The target was the HTH hxlR-type domain-containing protein.

Target sequence: MNDATQRAPSEAMTRGVSKSKRAEDNCPVRSVISHVGDKWSTLILGSLAEKPYRFGELRRLVPDISQRMLTQTLRDLQRDGYVHRQVFPTKPPSVEYGLTEMGEQLVFSLKYLVEFAIDNHARVVEARARFDRQNV

Starting minibinder sequence: SDDEELQIRAVRIAHKLMNEADAEIEEAARRSGDISEEDLEYLKILAYLAIMFAVLYILRAIRRSQ

The two are predicted to dock like this:
């Protein structure tokens, strides 16, 4: 219970929510996006997409995150199966967090869409301009 | 290392852009008056994902040019 933020489902959301909210996890796409799309989860997943990191390293990468918030975020991502915690037999033992195979697939899929948009924006703008000239 | 410093800068830039996006999306929602709280949250989620992975795309492009 370290999370004092609004990321936990609010009491107001559960009290006044329509029937669609009672079944909000019945859509697989919406369920995935809502569980990994908050600011902290996005920054952590994006960081782990590059390589595994230790807890302290993640704190330095995301300087505004509290220790409590980082702990909760990593726990939530582990619970959903996107992140795993690995203990190495060093002295003292060292711990790293990394993406699971499923986490890698998720991140790759999201990254692929963004890369397409960046790579093809000029083509889209040109196509739009051509259409507008022909369909005045 | 220089590579790690570049990574840290990229994440900091992404976080800063996400905070700016919060303000911009909230401002647009006030002007519209028709955006539900649920839609507002969803718009922010989409912005965060786009920002983080666009920044990573640029980071990787820089690394390839090195």
């Amino acid at each position: 219970m370290n999370d004092a933020t609004q990321r936990a489902p609010s009491e107001a959301m559960t009290r006044g929510v329509s029937k669609s909210k009672r079944a909000e996890d019945n859509c697989p796409v919406r369920s995935v996006i809502s569980h990994v799309g908050d600011k902290w989860s996005t920054l952590i997943l994006g960081s782990l997409a590059e390589k595994p990191y230790r807890f302290g390293e993640l704190r330095r990468l995301v300087p505004d995150i509290s220790q409590r918030m980082l702990t909760q975020t990593l726990r939530d991502l582990q619970r959903d199966g996107y992140v795993h915690r690995q203990v190495f037999p060093t002295k003292p033992p060292s711990v790293e967090y990394g993406l699971t195979e499923m986490g890698e697939q998720l991140v790759f899929s999201l990254k692929y869409l963004v890369e397409f948009a960046i790579d093809n924006h000029a083509r889209v703008v040109e196509a739009r301009a051509r259409f507008d000239r022909q369909n005045v | 290392s220089d590579d790690e410093e570049l990574q840290i800068r990229a994440v900091r830039i992404a976080h800063k852009l996400m905070n700016e996006a919060d303000a911009e999306i909230e401002e647009a929602a006030r002007r519209s008056g028709d955006i539900s709280e649920e839609d507002l949250e969803y718009l922010k989620i989409l912005a965060y994902l786009a920002i983080m992975f666009a920044v990573l795309y640029i980071l990787r492009a820089i690394r390839r040019s090195q």

Every structure here was modeled, and every statement about binding is a prediction, not a measurement.

## E4V on the first helix

Scoring E4V suggested essentially unchanged binding to the target. Neither the binder's original glutamate nor the valine held a steady target contact in this comparison. Farther along the helix, binder His15 traded its hydrogen bond to target Asp64 for one to the backbone of Pro63. The starting sequence remained the working design.

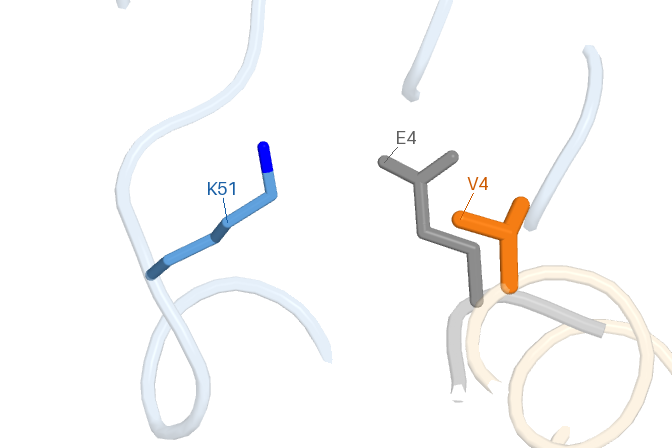
E4V is shown near target Lys51, with the old side chain gray, the new one orange and the target's residues blue. Only one of the repeated predictions is pictured each time, with dashes for its possible hydrogen bonds; the discussion ignores those that don't recur across predictions.

## F53P on the second helix

The predicted outcome of F53P for engagement of the target was a loss. Binder Phe53 had rested against target Val107, Leu110, Lys111 and Val114, a largely nonpolar patch, and proline reached only Lys111 and Val114. Proline also lacks the backbone hydrogen that a helix uses for bonding, so strain may have added to the cost of losing the ring. Phenylalanine stayed.

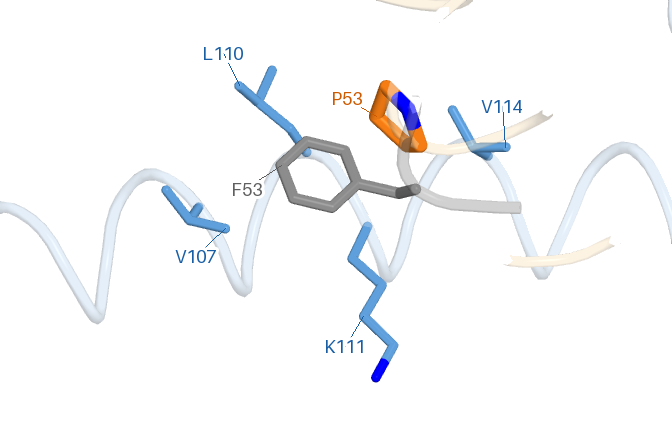
F53P is shown with target Val107, Leu110, Lys111 and Val114.

## N19D on the first helix

Compared with the working design, the variant carrying N19D showed no real change in predicted affinity. Binder Asn19 had hydrogen-bonded to target Lys39, and aspartate turned that link into a salt bridge. The charge brought no evident benefit, perhaps because a charged group pays more to shed its water. The edit was not kept.

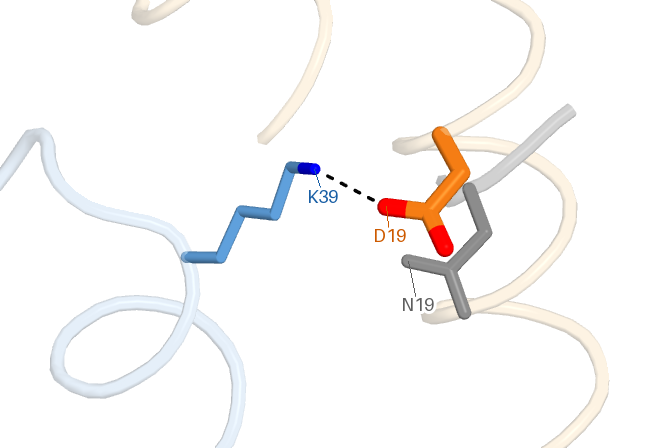
N19D is shown beside target Lys39.

## I45N on the second helix

Modeling I45N suggested far better binding to the target. Both isoleucine and asparagine lay against target Gly37, so the local contact explained little. The differences appeared nearby: binder Asp39 gained a salt bridge to target Arg30, and binder Leu46 and Leu49 both met target Ile33. A polar residue may have suited the exposed backbone around the glycine better than a branched, greasy one, letting this stretch of helix settle closer. I45N entered the working design.

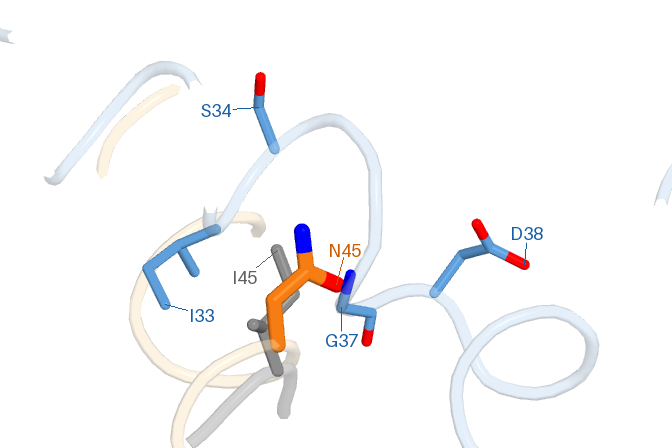
I45N is shown with target Ile33, Ser34, Gly37 and Asp38.

## Q7F on the first helix

For Q7F, the computed outcome was an improvement in target engagement. Binder Gln7 had touched target Glu50 and Leu61. Phenylalanine kept both and added Ser47 and Tyr53, plausibly because a broad, nonpolar ring covered this surface better than a flexible amide. Elsewhere, binder Arg12 gained a hydrogen bond to the backbone of target Arg60, while the binder's own Arg60 moved its salt bridge from target Glu50 to Glu115. Q7F was carried forward alongside I45N.

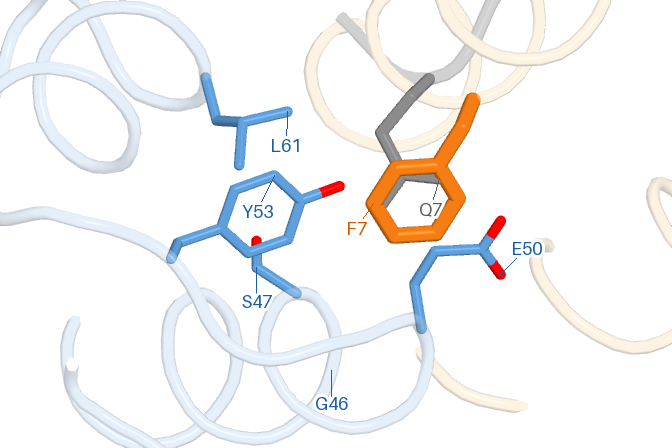
Q7F is shown among target Gly46, Ser47, Glu50, Tyr53 and Leu61.

## F7V on the first helix

Against this updated working design, the F7V variant showed a loss of predicted affinity. Valine still met target Ser47 and Glu50 but fell short of Tyr53 and Leu61, and the new links made by binder Arg12 and Arg60 disappeared. Being nonpolar was apparently not enough without the reach of the ring. Phe7 was retained.

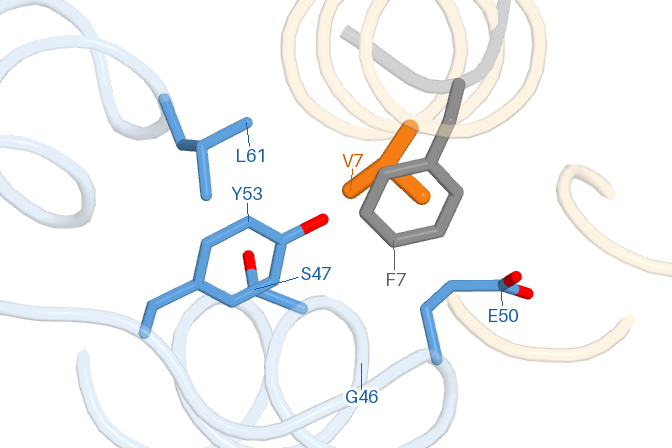
F7V is shown with target Ser47, Glu50, Tyr53 and Leu61.

## Y48E on the second helix

Scoring Y48E suggested far poorer binding. Binder Tyr48 had spread across target Asp38, Lys39 and Thr42, whereas glutamate held only Lys39, touching it and hydrogen-bonding to its backbone. The salt bridge from binder Asp22 to that lysine also vanished. The likely costs were the missing aromatic surface and a negative charge placed near target Asp38. The edit was set aside.

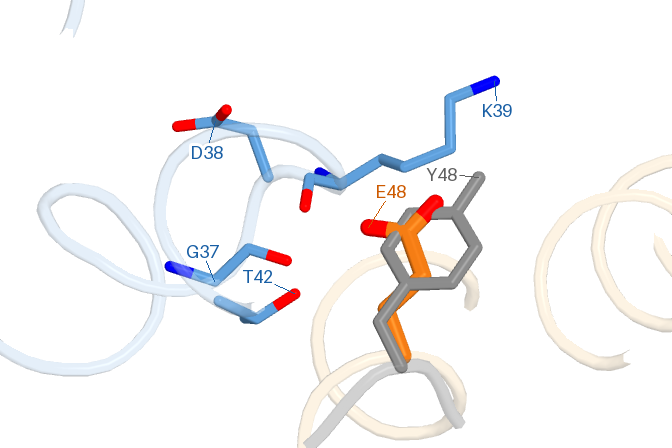
Y48E is shown against target Gly37, Asp38, Lys39 and Thr42.

## F7Y on the first helix

The modeled result of F7Y was weaker engagement of the target. Tyrosine, just a hydroxyl larger than the binder's phenylalanine, hydrogen-bonded to the side chain and backbone of target Ser47 and still touched Leu61. However, it gave up Glu50 and Tyr53. Satisfying the hydroxyl may have drawn the ring out of a better packing position, so the new bonds came at a price. Phe7 stayed.

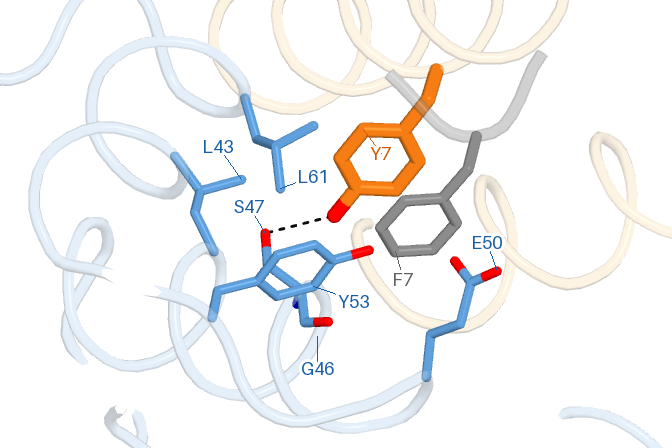
F7Y is shown among target Leu43, Ser47, Glu50, Tyr53 and Leu61.

## L56I on the second helix

Relative to the working design, the binder carrying L56I showed a large loss of predicted affinity. Both isomers sat against target Gly46, and although binder Arg60 lost its salt bridge to target Glu115, the contacts did not account for so steep a drop. Isoleucine branches closer to the backbone, which might have been awkward where the helices approached each other. Leucine was kept.

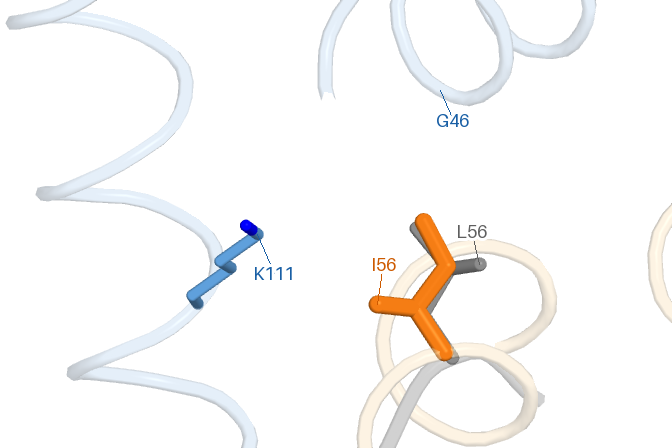
L56I is shown with target Gly46 and Lys111.

## L49T on the second helix

The calculation for L49T pointed to much poorer binding. Binder Leu49 had fitted against target Ile33, Gly37 and Thr42. Threonine kept Ile33 and picked up Leu110, but let go of Gly37 and Thr42. A short, partly polar side chain probably matched this space less well than leucine did, and the edit was dropped.

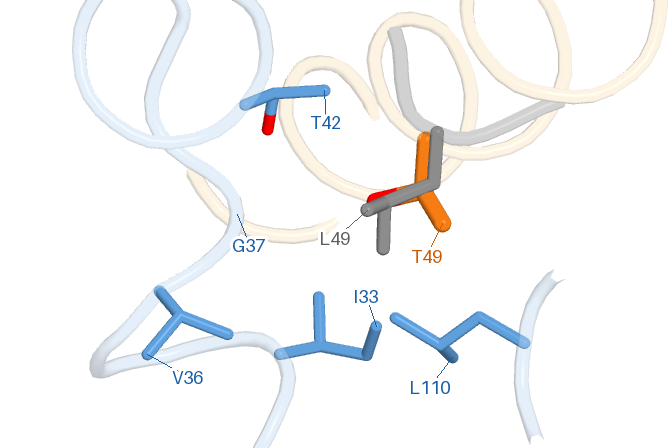
L49T is shown with target Ile33, Val36, Gly37, Thr42 and Leu110.

## N45S on the second helix

The expected effect of N45S on engagement was no appreciable change. In the working design, binder Asn45 lay on target Gly37 and hydrogen-bonded to the backbone of Ile33. Serine stayed on Gly37 and bonded to that residue's backbone instead. Either small polar side chain seemed able to find a backbone partner here. Asn45 remained in place.

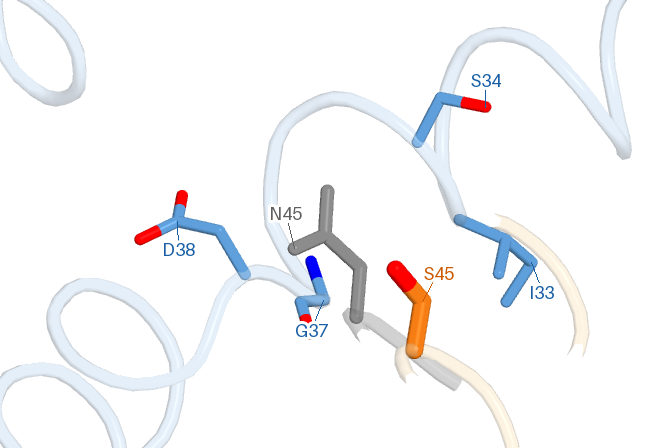
N45S is shown beside target Ile33, Ser34, Gly37 and Asp38.

## E38Q on the second helix

Set beside the working design, the E38Q variant had about the same predicted affinity. Binder Glu38 only grazed target Ser20 and Arg30, and glutamine merely brushed Arg30. At this fringe of the interface, the negative charge apparently contributed little. The edit was not adopted.

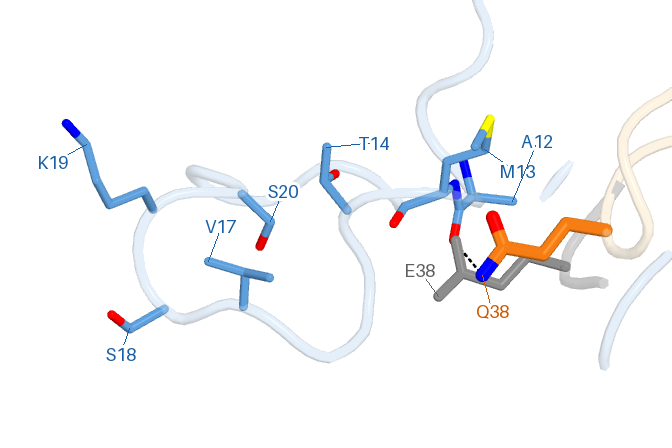
E38Q is shown with target residues including Val17, Ser18, Lys19 and Ser20.

## N19Q on the first helix

Scoring N19Q suggested poorer binding to the target. Glutamine offered the same amide as binder Asn19 on a longer arm, yet it lost the hydrogen bond to target Lys39 and made only glancing contact with that lysine and Asp64. Since aspartate had been tolerated, length seemed to matter more than charge at this position. Asparagine stayed.

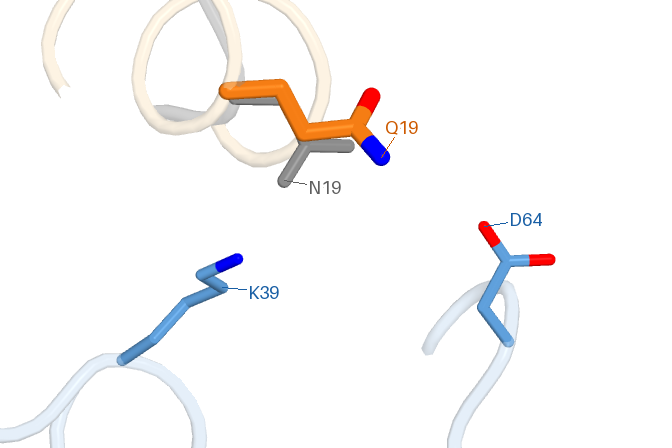
N19Q is shown near target Lys39 and Asp64.

## E38D on the second helix

For engagement of the target, the predicted outcome of E38D was little or no change. Where the binder's glutamate had skimmed target Ser20 and Arg30, the aspartate made a hydrogen bond to Arg30 through its own backbone. Together with E38Q, this implied that the side chain here was doing little work. The working design kept Glu38.

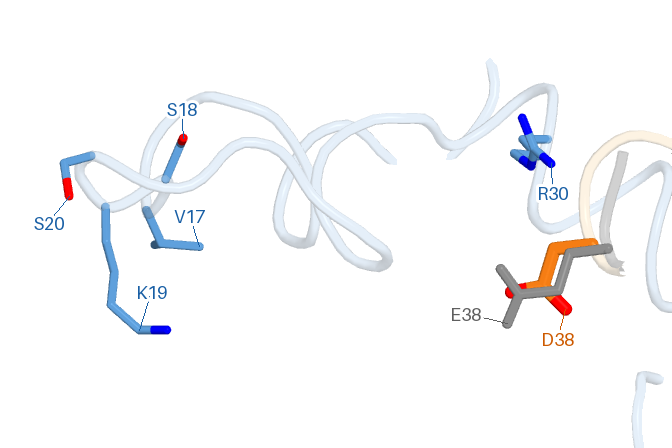
E38D is shown with target Val17, Ser18, Lys19, Ser20 and Arg30.

## Y57R on the second helix

Compared with the working design, the binder carrying Y57R lost predicted affinity. Binder Tyr57 had leaned on target Glu115 and Ile118 and hydrogen-bonded to Asp119. Arginine kept the same neighbors and formed a salt bridge with Asp119, so the contacts alone did not explain the loss. Possibly a rigid ring covered Ile118 better than a flexible, charged chain could. Tyrosine was retained.

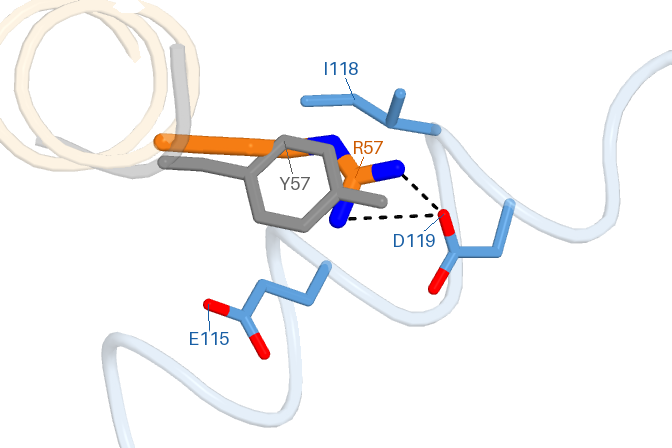
Y57R is shown against target Glu115, Ile118 and Asp119.

## L49W on the second helix

Modeling L49W suggested far weaker binding. Like binder Leu49, tryptophan touched target Gly37 and Thr42. It also reached target Val36, Leu45 and Leu110 and hydrogen-bonded to the Val36 backbone, but it lost Ile33. The added contacts may have reflected crowding more than fit. With both threonine and tryptophan faring much worse, the site appeared to prefer leucine's size and shape, and Leu49 stayed.

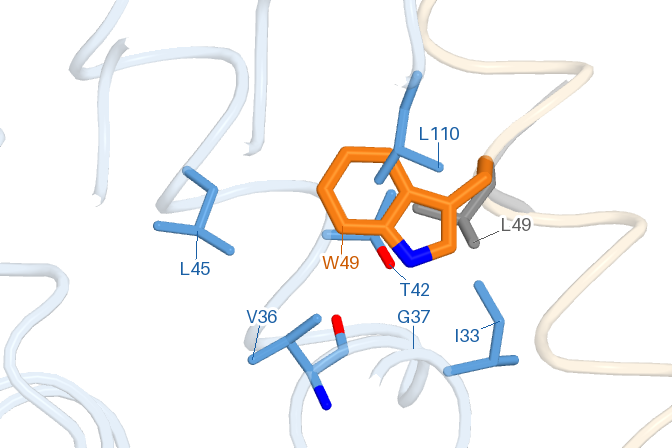
L49W is shown among target Ile33, Val36, Gly37, Thr42, Leu45 and Leu110.

## R12D on the first helix

The computed outcome of R12D was essentially unchanged engagement. Binder Arg12 had rested on target Pro63 and hydrogen-bonded to the backbone of target Arg60, while aspartate made no lasting contact. Those interactions were presumably worth little, as can happen when a long, mobile side chain must be held still to make them. The edit was not carried forward.

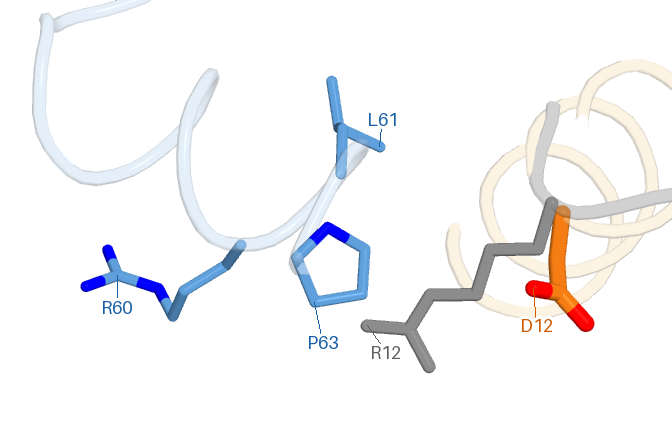
R12D is shown near target Arg60, Leu61 and Pro63.

## A14Y on the first helix

Against the working design, the A14Y variant showed a steep fall in predicted affinity. Binder Ala14 had scarcely reached target Leu43. Tyrosine pressed on that leucine and hydrogen-bonded to target Thr42 and the backbone of Lys39. Meanwhile, binder His15 lost its contact with Lys39, and binder Met18 lost Thr42. The large ring seemed to have displaced neighbors that already served this surface. Alanine was kept.

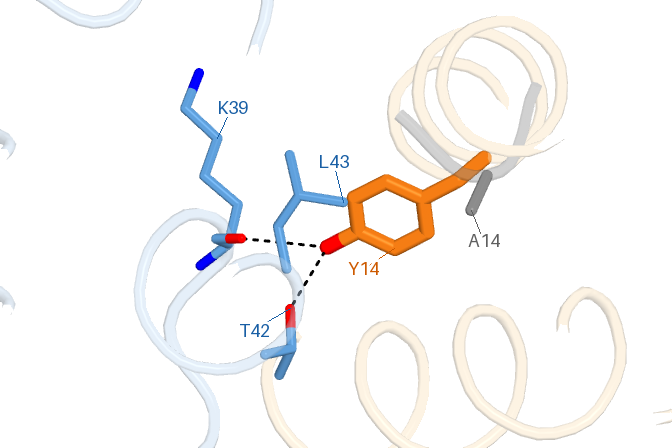
A14Y is shown with target Lys39, Thr42 and Leu43.

## H15S on the first helix

Scoring H15S suggested poorer binding to the target. Binder His15 had nestled among target Lys39, Trp40, Leu43 and Asp64, whereas serine touched only Leu43 and Pro63. Binder Asp22 also lost its salt bridge to Lys39. Serine was probably too small to span this patch or help hold the lysine in position, and His15 remained.

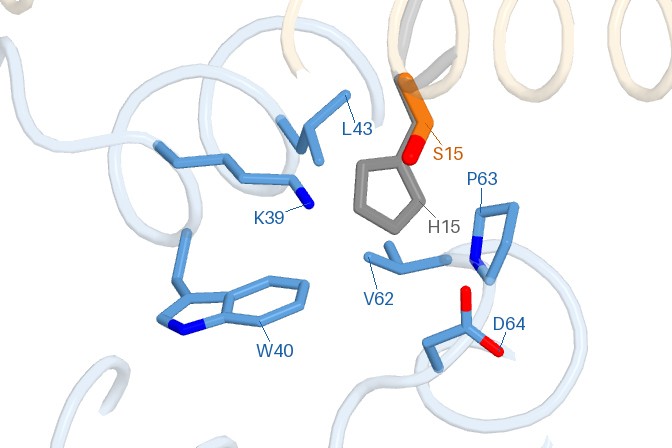
H15S is shown among target Lys39, Trp40, Leu43, Pro63 and Asp64.

## The resulting design and what the target favored

The best design overall carried I45N/Q7F. It was predicted to bind far better than the starting sequence, and its interface was modeled with confidence.

Final sequence: SDDEELFIRAVRIAHKLMNEADAEIEEAARRSGDISEEDLEYLKNLAYLAIMFAVLYILRAIRRSQ

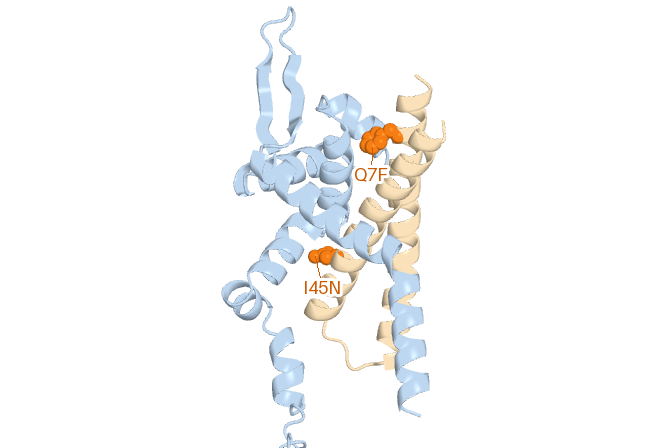
The whole final complex is shown with the target pale blue, the binder pale orange and the I45N/Q7F side chains as orange spheres.

So what did this target want from a binder? On the binder's first helix, the predictions favored phenylalanine at position 7, the only residue tried there that reached target Tyr53 as well as Leu61. They favored a small Ala14, leaving room for binder His15 and Met18 around target Lys39 and Leu43, and they preferred the histidine ring to serine. Position 19 did best with a short polar partner for that lysine, either asparagine or aspartate, while binder Asp22 supplied a salt bridge alongside.

On the second helix, the predictions favored asparagine or serine at position 45, against the target backbone near Ile33 and Gly37. They preferred leucine at positions 49 and 56, facing target Gly37 and Gly46 respectively. They also favored aromatic rings, with binder Tyr48 over target Asp38, Lys39 and Thr42, binder Phe53 on the patch around target Leu110 and Val114, and binder Tyr57 beside target Ile118. Binder positions 4, 12 and 38 tolerated the edits tried.

The predictions argued against proline at position 53, bulk at 14 or 49, a short polar residue at 49, branching near the backbone at 56, and charges in place of the interface tyrosines. Several variants gained a hydrogen bond or salt bridge and still fared worse, so the models appeared to reward side chains of fitting size and shape above extra polar bonds.